# Tuning a Minibinder Against a 2Fe-2S Ferredoxin-Type Domain

The target is a 2Fe-2S ferredoxin-type domain-containing protein, and the binder is a helical design of 94 residues.

Target sequence: MKINFILNKEAVSIDVDPMKRLLDVLREDFGLMGSKEGCGEGECGLCTVIYDNKPVTSCILNAIHADNKEILTAEGVAEEPLGKLLIECFDETNAVQCGICFPGFLVSSYHYLLTDGEPVLEKIKTALSGNICRCTGYKKIFESVLLACQRKKSGEA

Starting binder: SPREEFARLYKEVFDRLFELLPRIRFREAIRVMRLLQRVYRALDERDIERARRIRRELERIAEENPELREALRIAIRHVDAAIRIIREEEEARQ

The target's site spans loops around Met19 and Glu41 and a stretch from Tyr51 to Lys69, faced by the binder's first two helices. All structures and outcomes here come from computation, not experiment.

Each variant is built on and compared with the current lead, the best design so far. Mutated residues are always the binder's, and the partners they touch are the target's.

## Glu4Ile + Tyr40Met

Q: Glu4 grazes Met1, and Tyr40 rests on Met19. Does this pair cost us binding?

A: Yes, predicted binding drops sharply. No reliable pose emerges, and either mutation could be responsible.

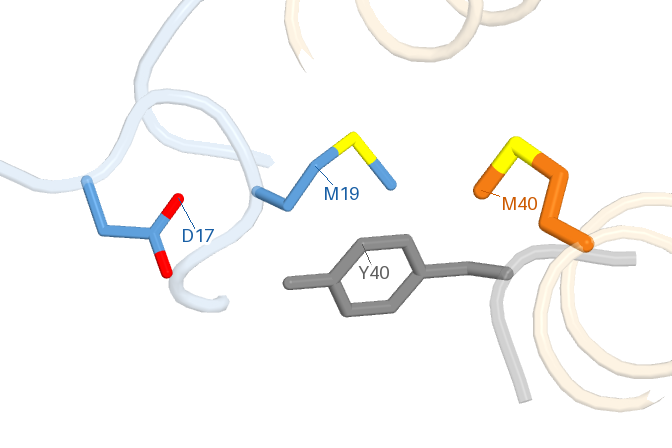
Tyr40Met near target Asp17 and Met19, with the old side chain gray, the new one orange and target residues blue. The close-ups each come from a single predicted structure, whose polar contacts are dashed; the text counts only contacts that most of the models share.

## Phe26Tyr

Q: Phe26 leans on Val56. Can you tell me whether adding a hydroxyl damages the interface?

A: No, predicted binding improves greatly, making this the current lead. Tyr26 keeps the Val56 contact and hydrogen bonds to the side chain and backbone of Thr57. The hydroxyl probably anchors a ring that already fits.

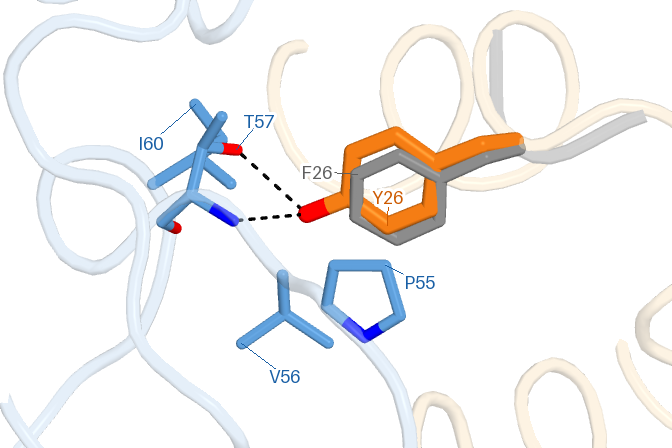
Phe26Tyr beside target Val56 and Thr57.

## Lys11His

Q: Lys11 lies against Ile64, His65 and Asp67, near the like-charged Lys69. Should histidine keep, gain or lose binding?

A: It likely loses a great deal, and the model cannot place the binder with confidence. A short ring may be a poor substitute for lysine's flexible reach.

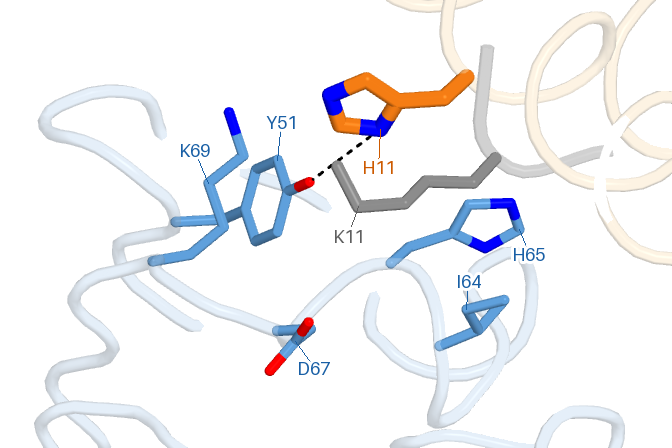
Lys11His near target Ile64, His65 and Asp67.

## Phe14Tyr + Tyr26Phe + Ile30Val + Tyr40Ile

Q: Phe14 touches Tyr51, Leu61 and His65; Tyr26 bonds to Thr57; Ile30 meets Gly42 and Ile60; Tyr40 covers Met19. Is there a cost to changing them all?

A: Yes, a large predicted one, with no dependable pose. Removing the Tyr26 hydroxyl plausibly contributes.

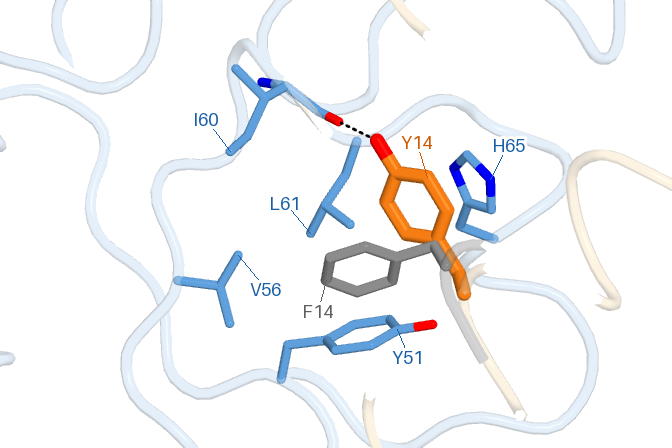
Phe14Tyr near target Tyr51, Leu61 and His65.

## Asp15Gln

Q: Asp15 forms a salt bridge with Lys69. Does a neutral amide damage the interface?

A: Yes, binding likely suffers badly. Gln15 finds no steady partner, and binder Ala7 and Lys11 lose some packing. The charge pair may help seat helix 1 in this design.

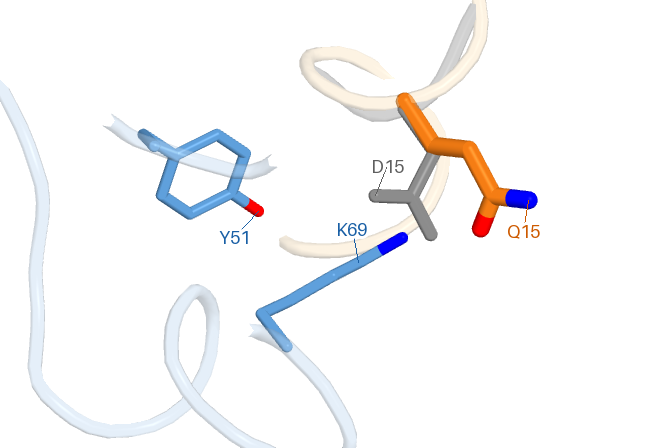
Asp15Gln near target Tyr51 and Lys69.

## Pro2Leu + Tyr26Phe + Ile30Val + Leu43Phe

Q: Pro2 and Leu43 have no steady partners, Tyr26 bonds to Thr57, and Ile30 meets Gly42 and Ile60. Would you expect this variant to keep, gain or lose binding?

A: Expect a heavy loss. Phe26 gives up Thr57, Val30 gives up Gly42, and the other two stay out of contact. The missing hydroxyl is the likeliest cause, given its earlier benefit alone.

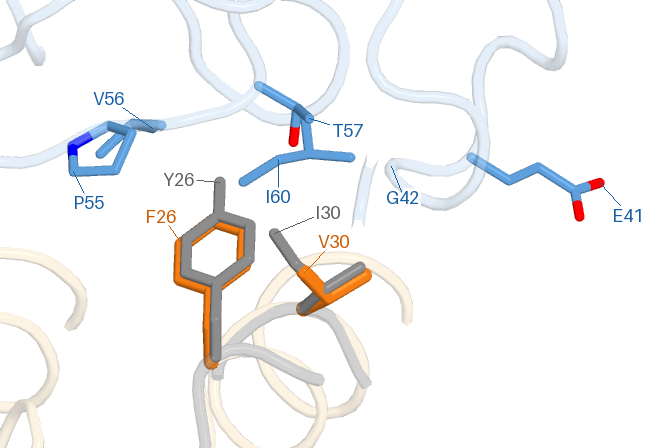
Tyr26Phe + Ile30Val near target Gly42, Thr57 and Ile60.

## Tyr10His + Phe18Arg

Q: Tyr10 touches Met19 and hydrogen bonds with Asn62 and His65. Phe18 lies along Tyr51, Asp52, Lys54 and Val56. Does this pair cost anything?

A: Yes, modelled binding is far weaker. His10 keeps most contacts, but Arg18 holds only Tyr51 and brings positive charge near Lys69, so repulsion may play a part.

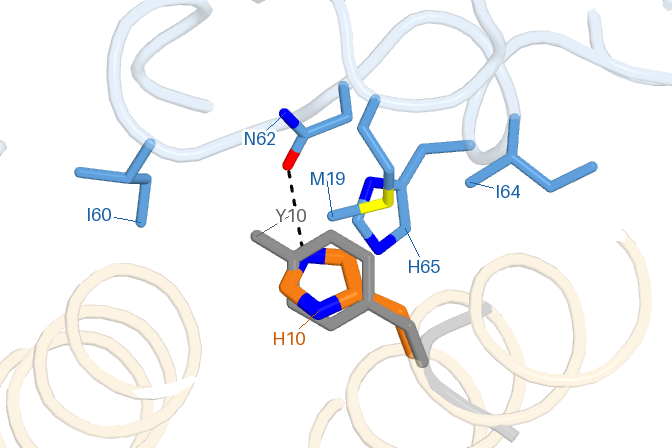
Tyr10His near target Met19, Asn62 and His65.

## Ala7Met + Phe14Asn + Phe18Glu + Tyr26Trp

Q: Ala7 sits against Pro18, both phenylalanines touch Tyr51, and Tyr26 bonds to Thr57. Do these replacements harm the interface?

A: Yes, binding likely suffers severely, and no convincing pose remains. Trading aromatic rings for polar groups while enlarging other residues may spoil the fit in several places.

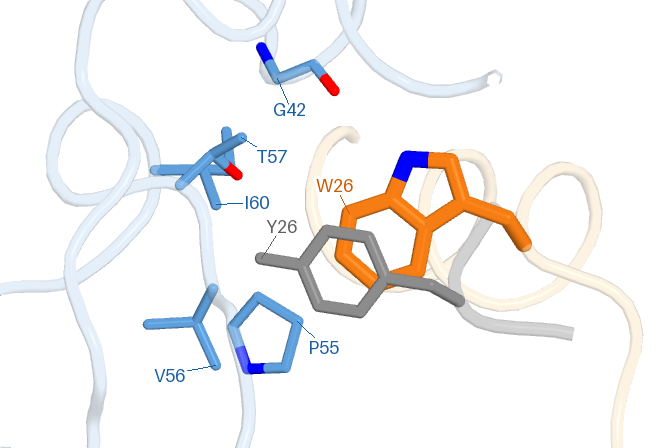
Tyr26Trp near target Val56 and Thr57, with the variant laid onto the earlier design's pose.

## Phe18Tyr

Q: Phe18 spans Tyr51, Asp52, Lys54 and Val56. Is a hydroxyl here expected to keep, gain or lose binding?

A: It likely loses binding. Tyr18 hydrogen bonds to the Pro55 backbone but leaves Tyr51 and Asp52, while binder Tyr10 loses its bonds to Asn62 and His65. The new bond may come at the price of shifting the helix.

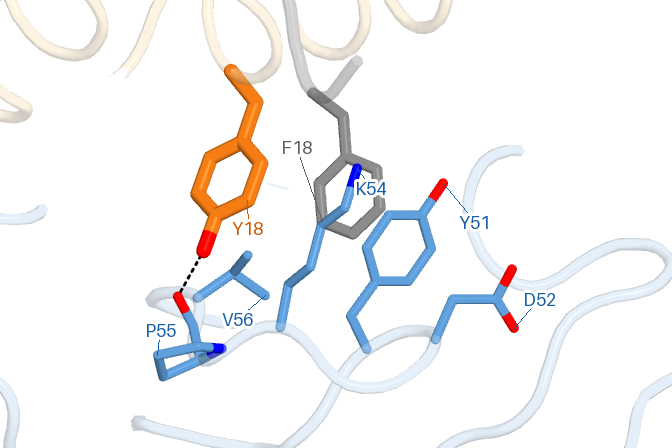
Phe18Tyr near target Tyr51, Lys54 and Pro55.

## Glu4Asp + Lys11Val + Asp15Ser + Phe18Val

Q: Glu4 brushes Met1, Lys11 touches Ile64, Asp15 pairs with Lys69, and Phe18 meets Tyr51. Does shortening them all cost binding?

A: Yes, the predicted loss is large, and the binder's placement becomes uncertain. Helix 1 may simply lose too much reach.

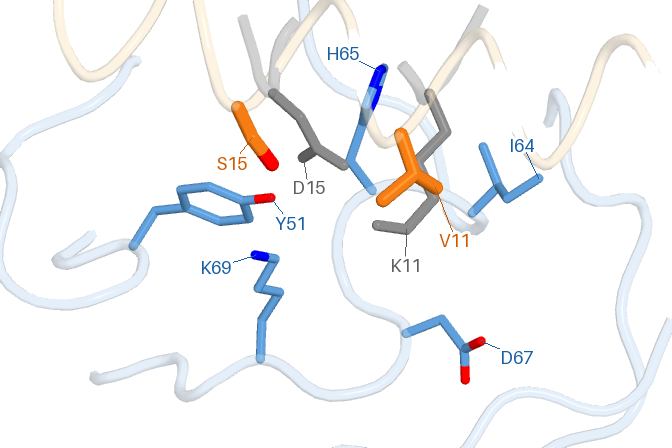
Lys11Val + Asp15Ser near target Ile64 and Lys69.

## Tyr10Met + Phe14Trp

Q: Tyr10 touches Met19 and bonds with Asn62 and His65, while Phe14 meets Tyr51, Leu61 and His65. Does this pair damage the interface?

A: No, it likely benefits binding and becomes the current lead. Trp14 adds Val56 and a hydrogen bond to Tyr51. Met10 drops Asn62 but keeps Met19 and His65, and binder Arg3 gains a salt bridge to Asp17. The larger ring may fill the hydrophobic surface better, though neither mutation is tested alone.

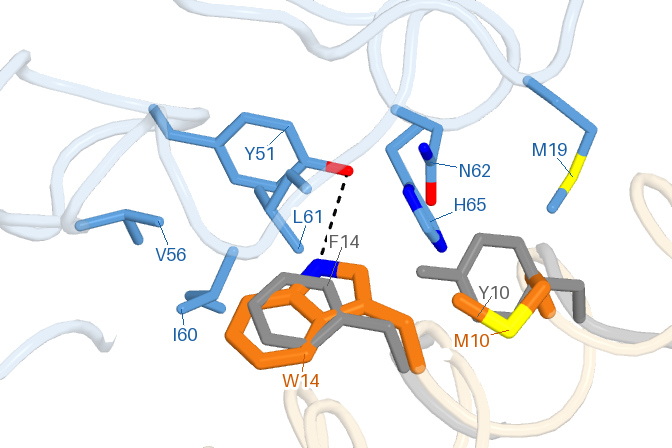
Phe14Trp + Tyr10Met near target Met19, Tyr51, Val56 and His65.

## Met10Gln + Gln37Leu

Q: Met10 touches Met19 and His65, and Gln37 hydrogen bonds to the Ile60 backbone. Should this swap keep, gain or lose binding?

A: It likely loses binding. Gln10 bonds to Asn62, but Leu37 can only rest against Ile60, and binder Arg3 lets go of Asp17. Leaving that backbone without its polar partner may be part of the cost.

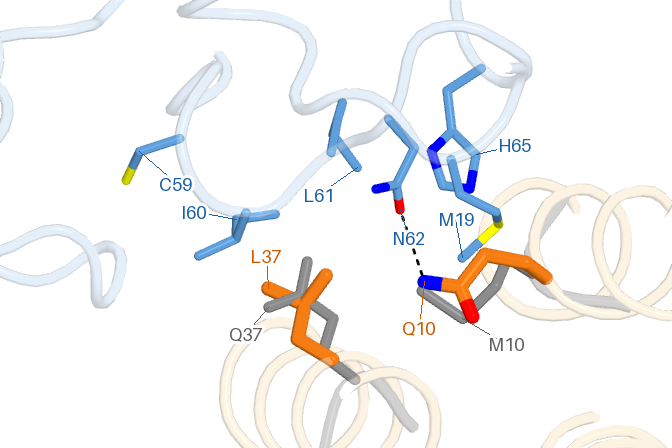
Met10Gln + Gln37Leu near target Ile60 and Asn62.

## Arg3Ser + Glu4Asp + Asp15Leu + Phe18Leu

Q: Arg3 pairs with Asp17, Glu4 touches Met1, Asp15 pairs with Lys69, and Phe18 meets Tyr51, Asp52 and Lys54. Do we pay for replacing them?

A: Yes, predicted binding falls. Ser3 hydrogen bonds to Asp17 and Asp4 keeps Met1, but the leucines only skim the target. Losing the salt bridges together may explain it.

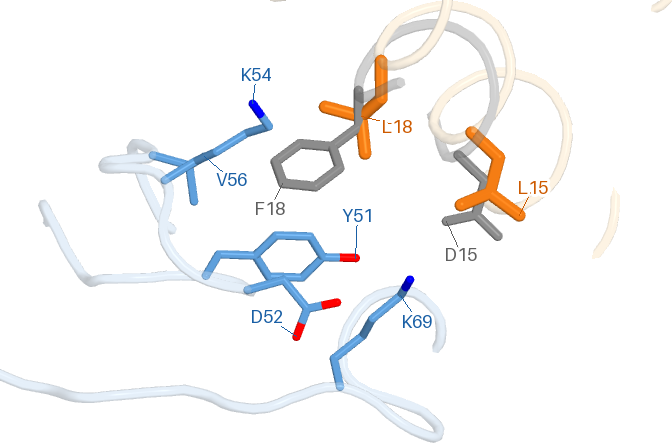
Phe18Leu + Asp15Leu near target Tyr51, Lys54 and Lys69.

## Glu70Ser

Q: Glu70, on helix 4, has no steady target contact. Does serine harm the interface?

A: No, binding likely holds about level, and the current lead stays. Ser70 is also out of contact, which probably explains the indifference.

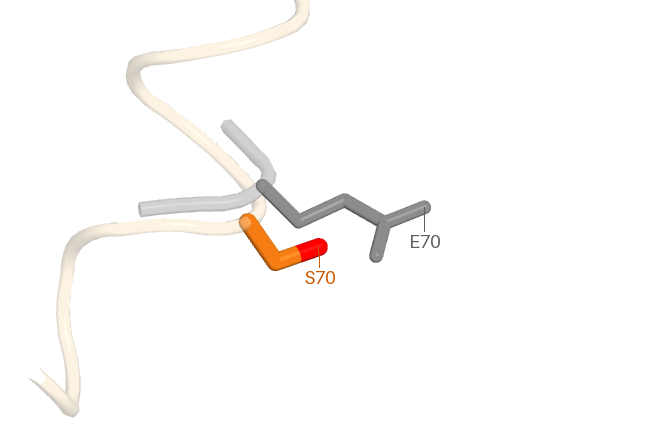
Glu70Ser, with no target residue close enough to draw.

## Glu4Asp + Trp14Asp + Arg34Tyr + Tyr40Glu

Q: Glu4 touches Met1, Trp14 covers Tyr51, Val56, Leu61 and His65, Arg34 engages Glu41 and Glu43, and Tyr40 meets Met19. Is this variant expected to keep, gain or lose binding?

A: It likely loses heavily, leaving no trustworthy pose. Acids at positions 14 and 40 probably suit their hydrophobic partners poorly.

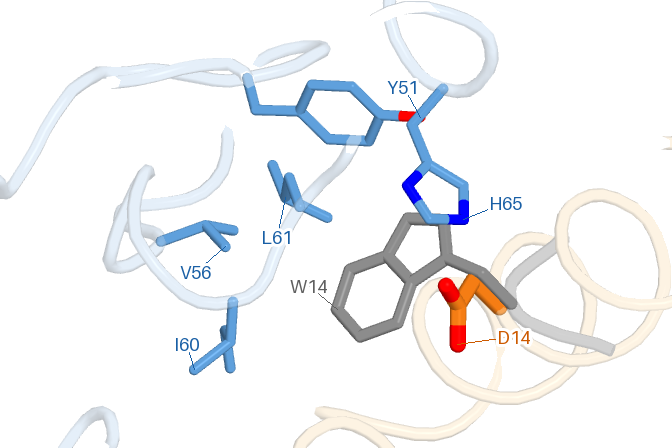
Trp14Asp near target Val56, Leu61 and His65.

## Arg8Tyr + Phe18Met + Ile30Ala + Arg34Phe

Q: Arg8 grazes Met1 and Ile64, Phe18 meets Tyr51, Asp52 and Lys54, and Ile30 touches Gly42 and Ile60. Arg34 bonds to the Glu41 backbone and pairs with Glu43. Do these mutations cost binding?

A: No, predicted binding improves, and this becomes the current lead. Tyr8 settles on Met1 and Ile64, Phe34 lies against Glu41, Ala30 keeps Ile60, and Met18 has no steady contact. Binder Trp14 reaches Ile60 but loses its Tyr51 bond, and the binder's Asp15 no longer pairs with Lys69. New packing may outweigh the lost polar contacts, though no single mutation can take the credit.

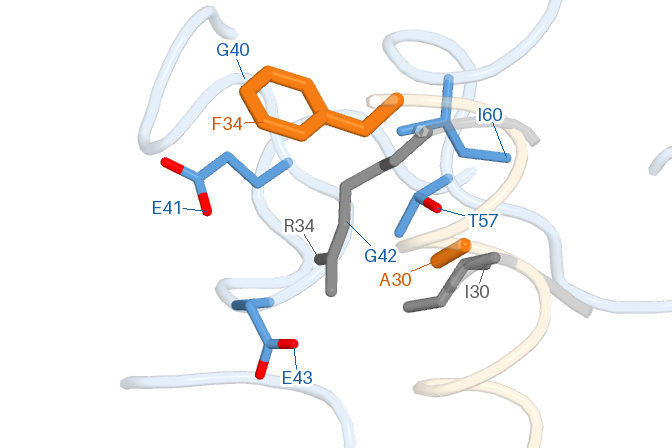
Arg34Phe + Ile30Ala near target Glu41, Glu43 and Ile60.

## Phe6Met + Met10Lys

Q: Both residues rest on Met19, and Met10 also has a backbone hydrogen bond with His65. Does this pair damage the interface?

A: Yes, binding likely suffers. Met6 hardly reaches Met19, and Lys10 leaves it while bonding to Asn62. Uncovering that hydrophobic side chain may cost more than the bond repays.

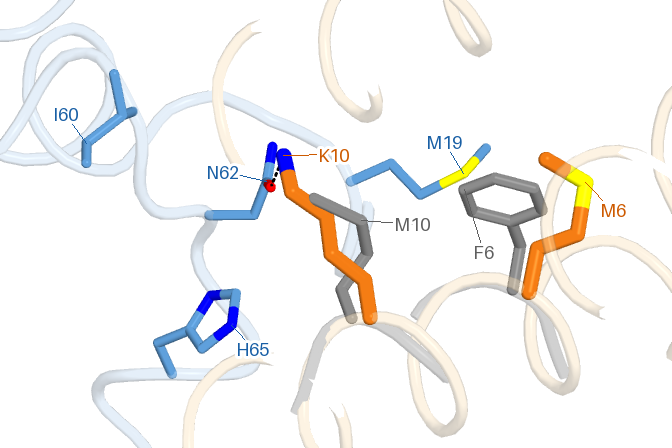
Met10Lys + Phe6Met near target Met19 and Asn62.

## Arg3Phe + Lys11Gln + Trp14Phe + Met33His

Q: Arg3 pairs with Asp17, Lys11 touches Ile64, Trp14 spans Val56, Ile60, Leu61 and His65, and Met33 meets Ile60. Should we expect binding to hold, rise or fall?

A: It likely falls a long way. Gln11 hydrogen bonds to the backbone at Ile64, His65 and Asp67, and His33 to Asn62 and the Ile60 backbone. But Phe3 loses contact, Phe14 leaves Ile60, and binder Phe6 slips off Met19. The added bonds apparently cannot offset those losses.

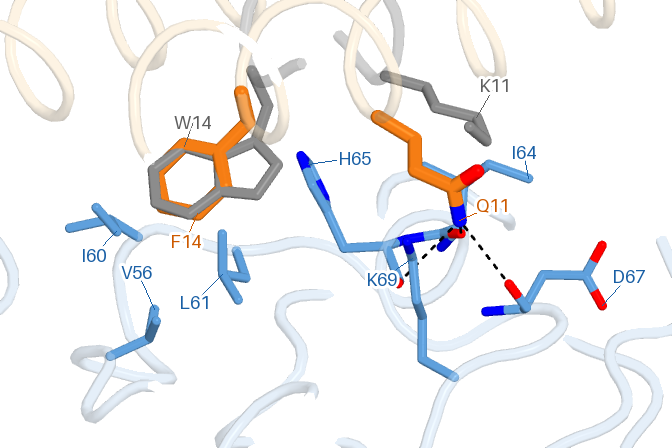
Trp14Phe + Lys11Gln near target Ile60, Ile64 and His65.

## What this target wants

The best design carries Phe26Tyr, Tyr10Met + Phe14Trp, and Arg8Tyr + Phe18Met + Ile30Ala + Arg34Phe. Its modelled interface is confident, and its predicted binding is far better than at the start.

Final binder: SPREEFAYLMKEVWDRLMELLPRIRYREAARVMFLLQRVYRALDERDIERARRIRRELERIAEENPELREALRIAIRHVDAAIRIIREEEEARQ

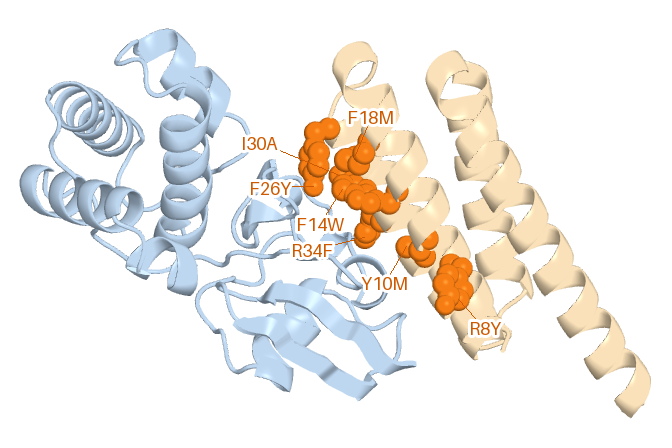
The final complex, with the target pale blue, the binder pale orange and side chains that differ from the start as orange spheres.

The predictions most clearly favor tyrosine at binder position 26, bonding to target Thr57. With less direct evidence, they favor a hydrophobic core: Trp14 over Val56, Ile60, Leu61 and His65; Ala30 and Met33 against Ile60; and Phe6, Met10 and Tyr40 around Met19. At the edges, the best design sets aromatic Tyr8 on Met1 and Ile64, and Phe34 on Glu41.

They also favor keeping Lys11 beside Ile64, Asp15 despite its lapsed salt bridge, and Gln37 bonding to Asn62 and the nearby backbone. The binder's Arg3 and Arg27 supply positive partners for target Asp17 and Glu43.

The predictions argue against removing the Tyr26 hydroxyl, putting small polar residues at position 14, or placing tyrosine or a charge at 18, though most of these are tested only in combination. Above all, they discourage giving up hydrophobic packing just to add a hydrogen bond.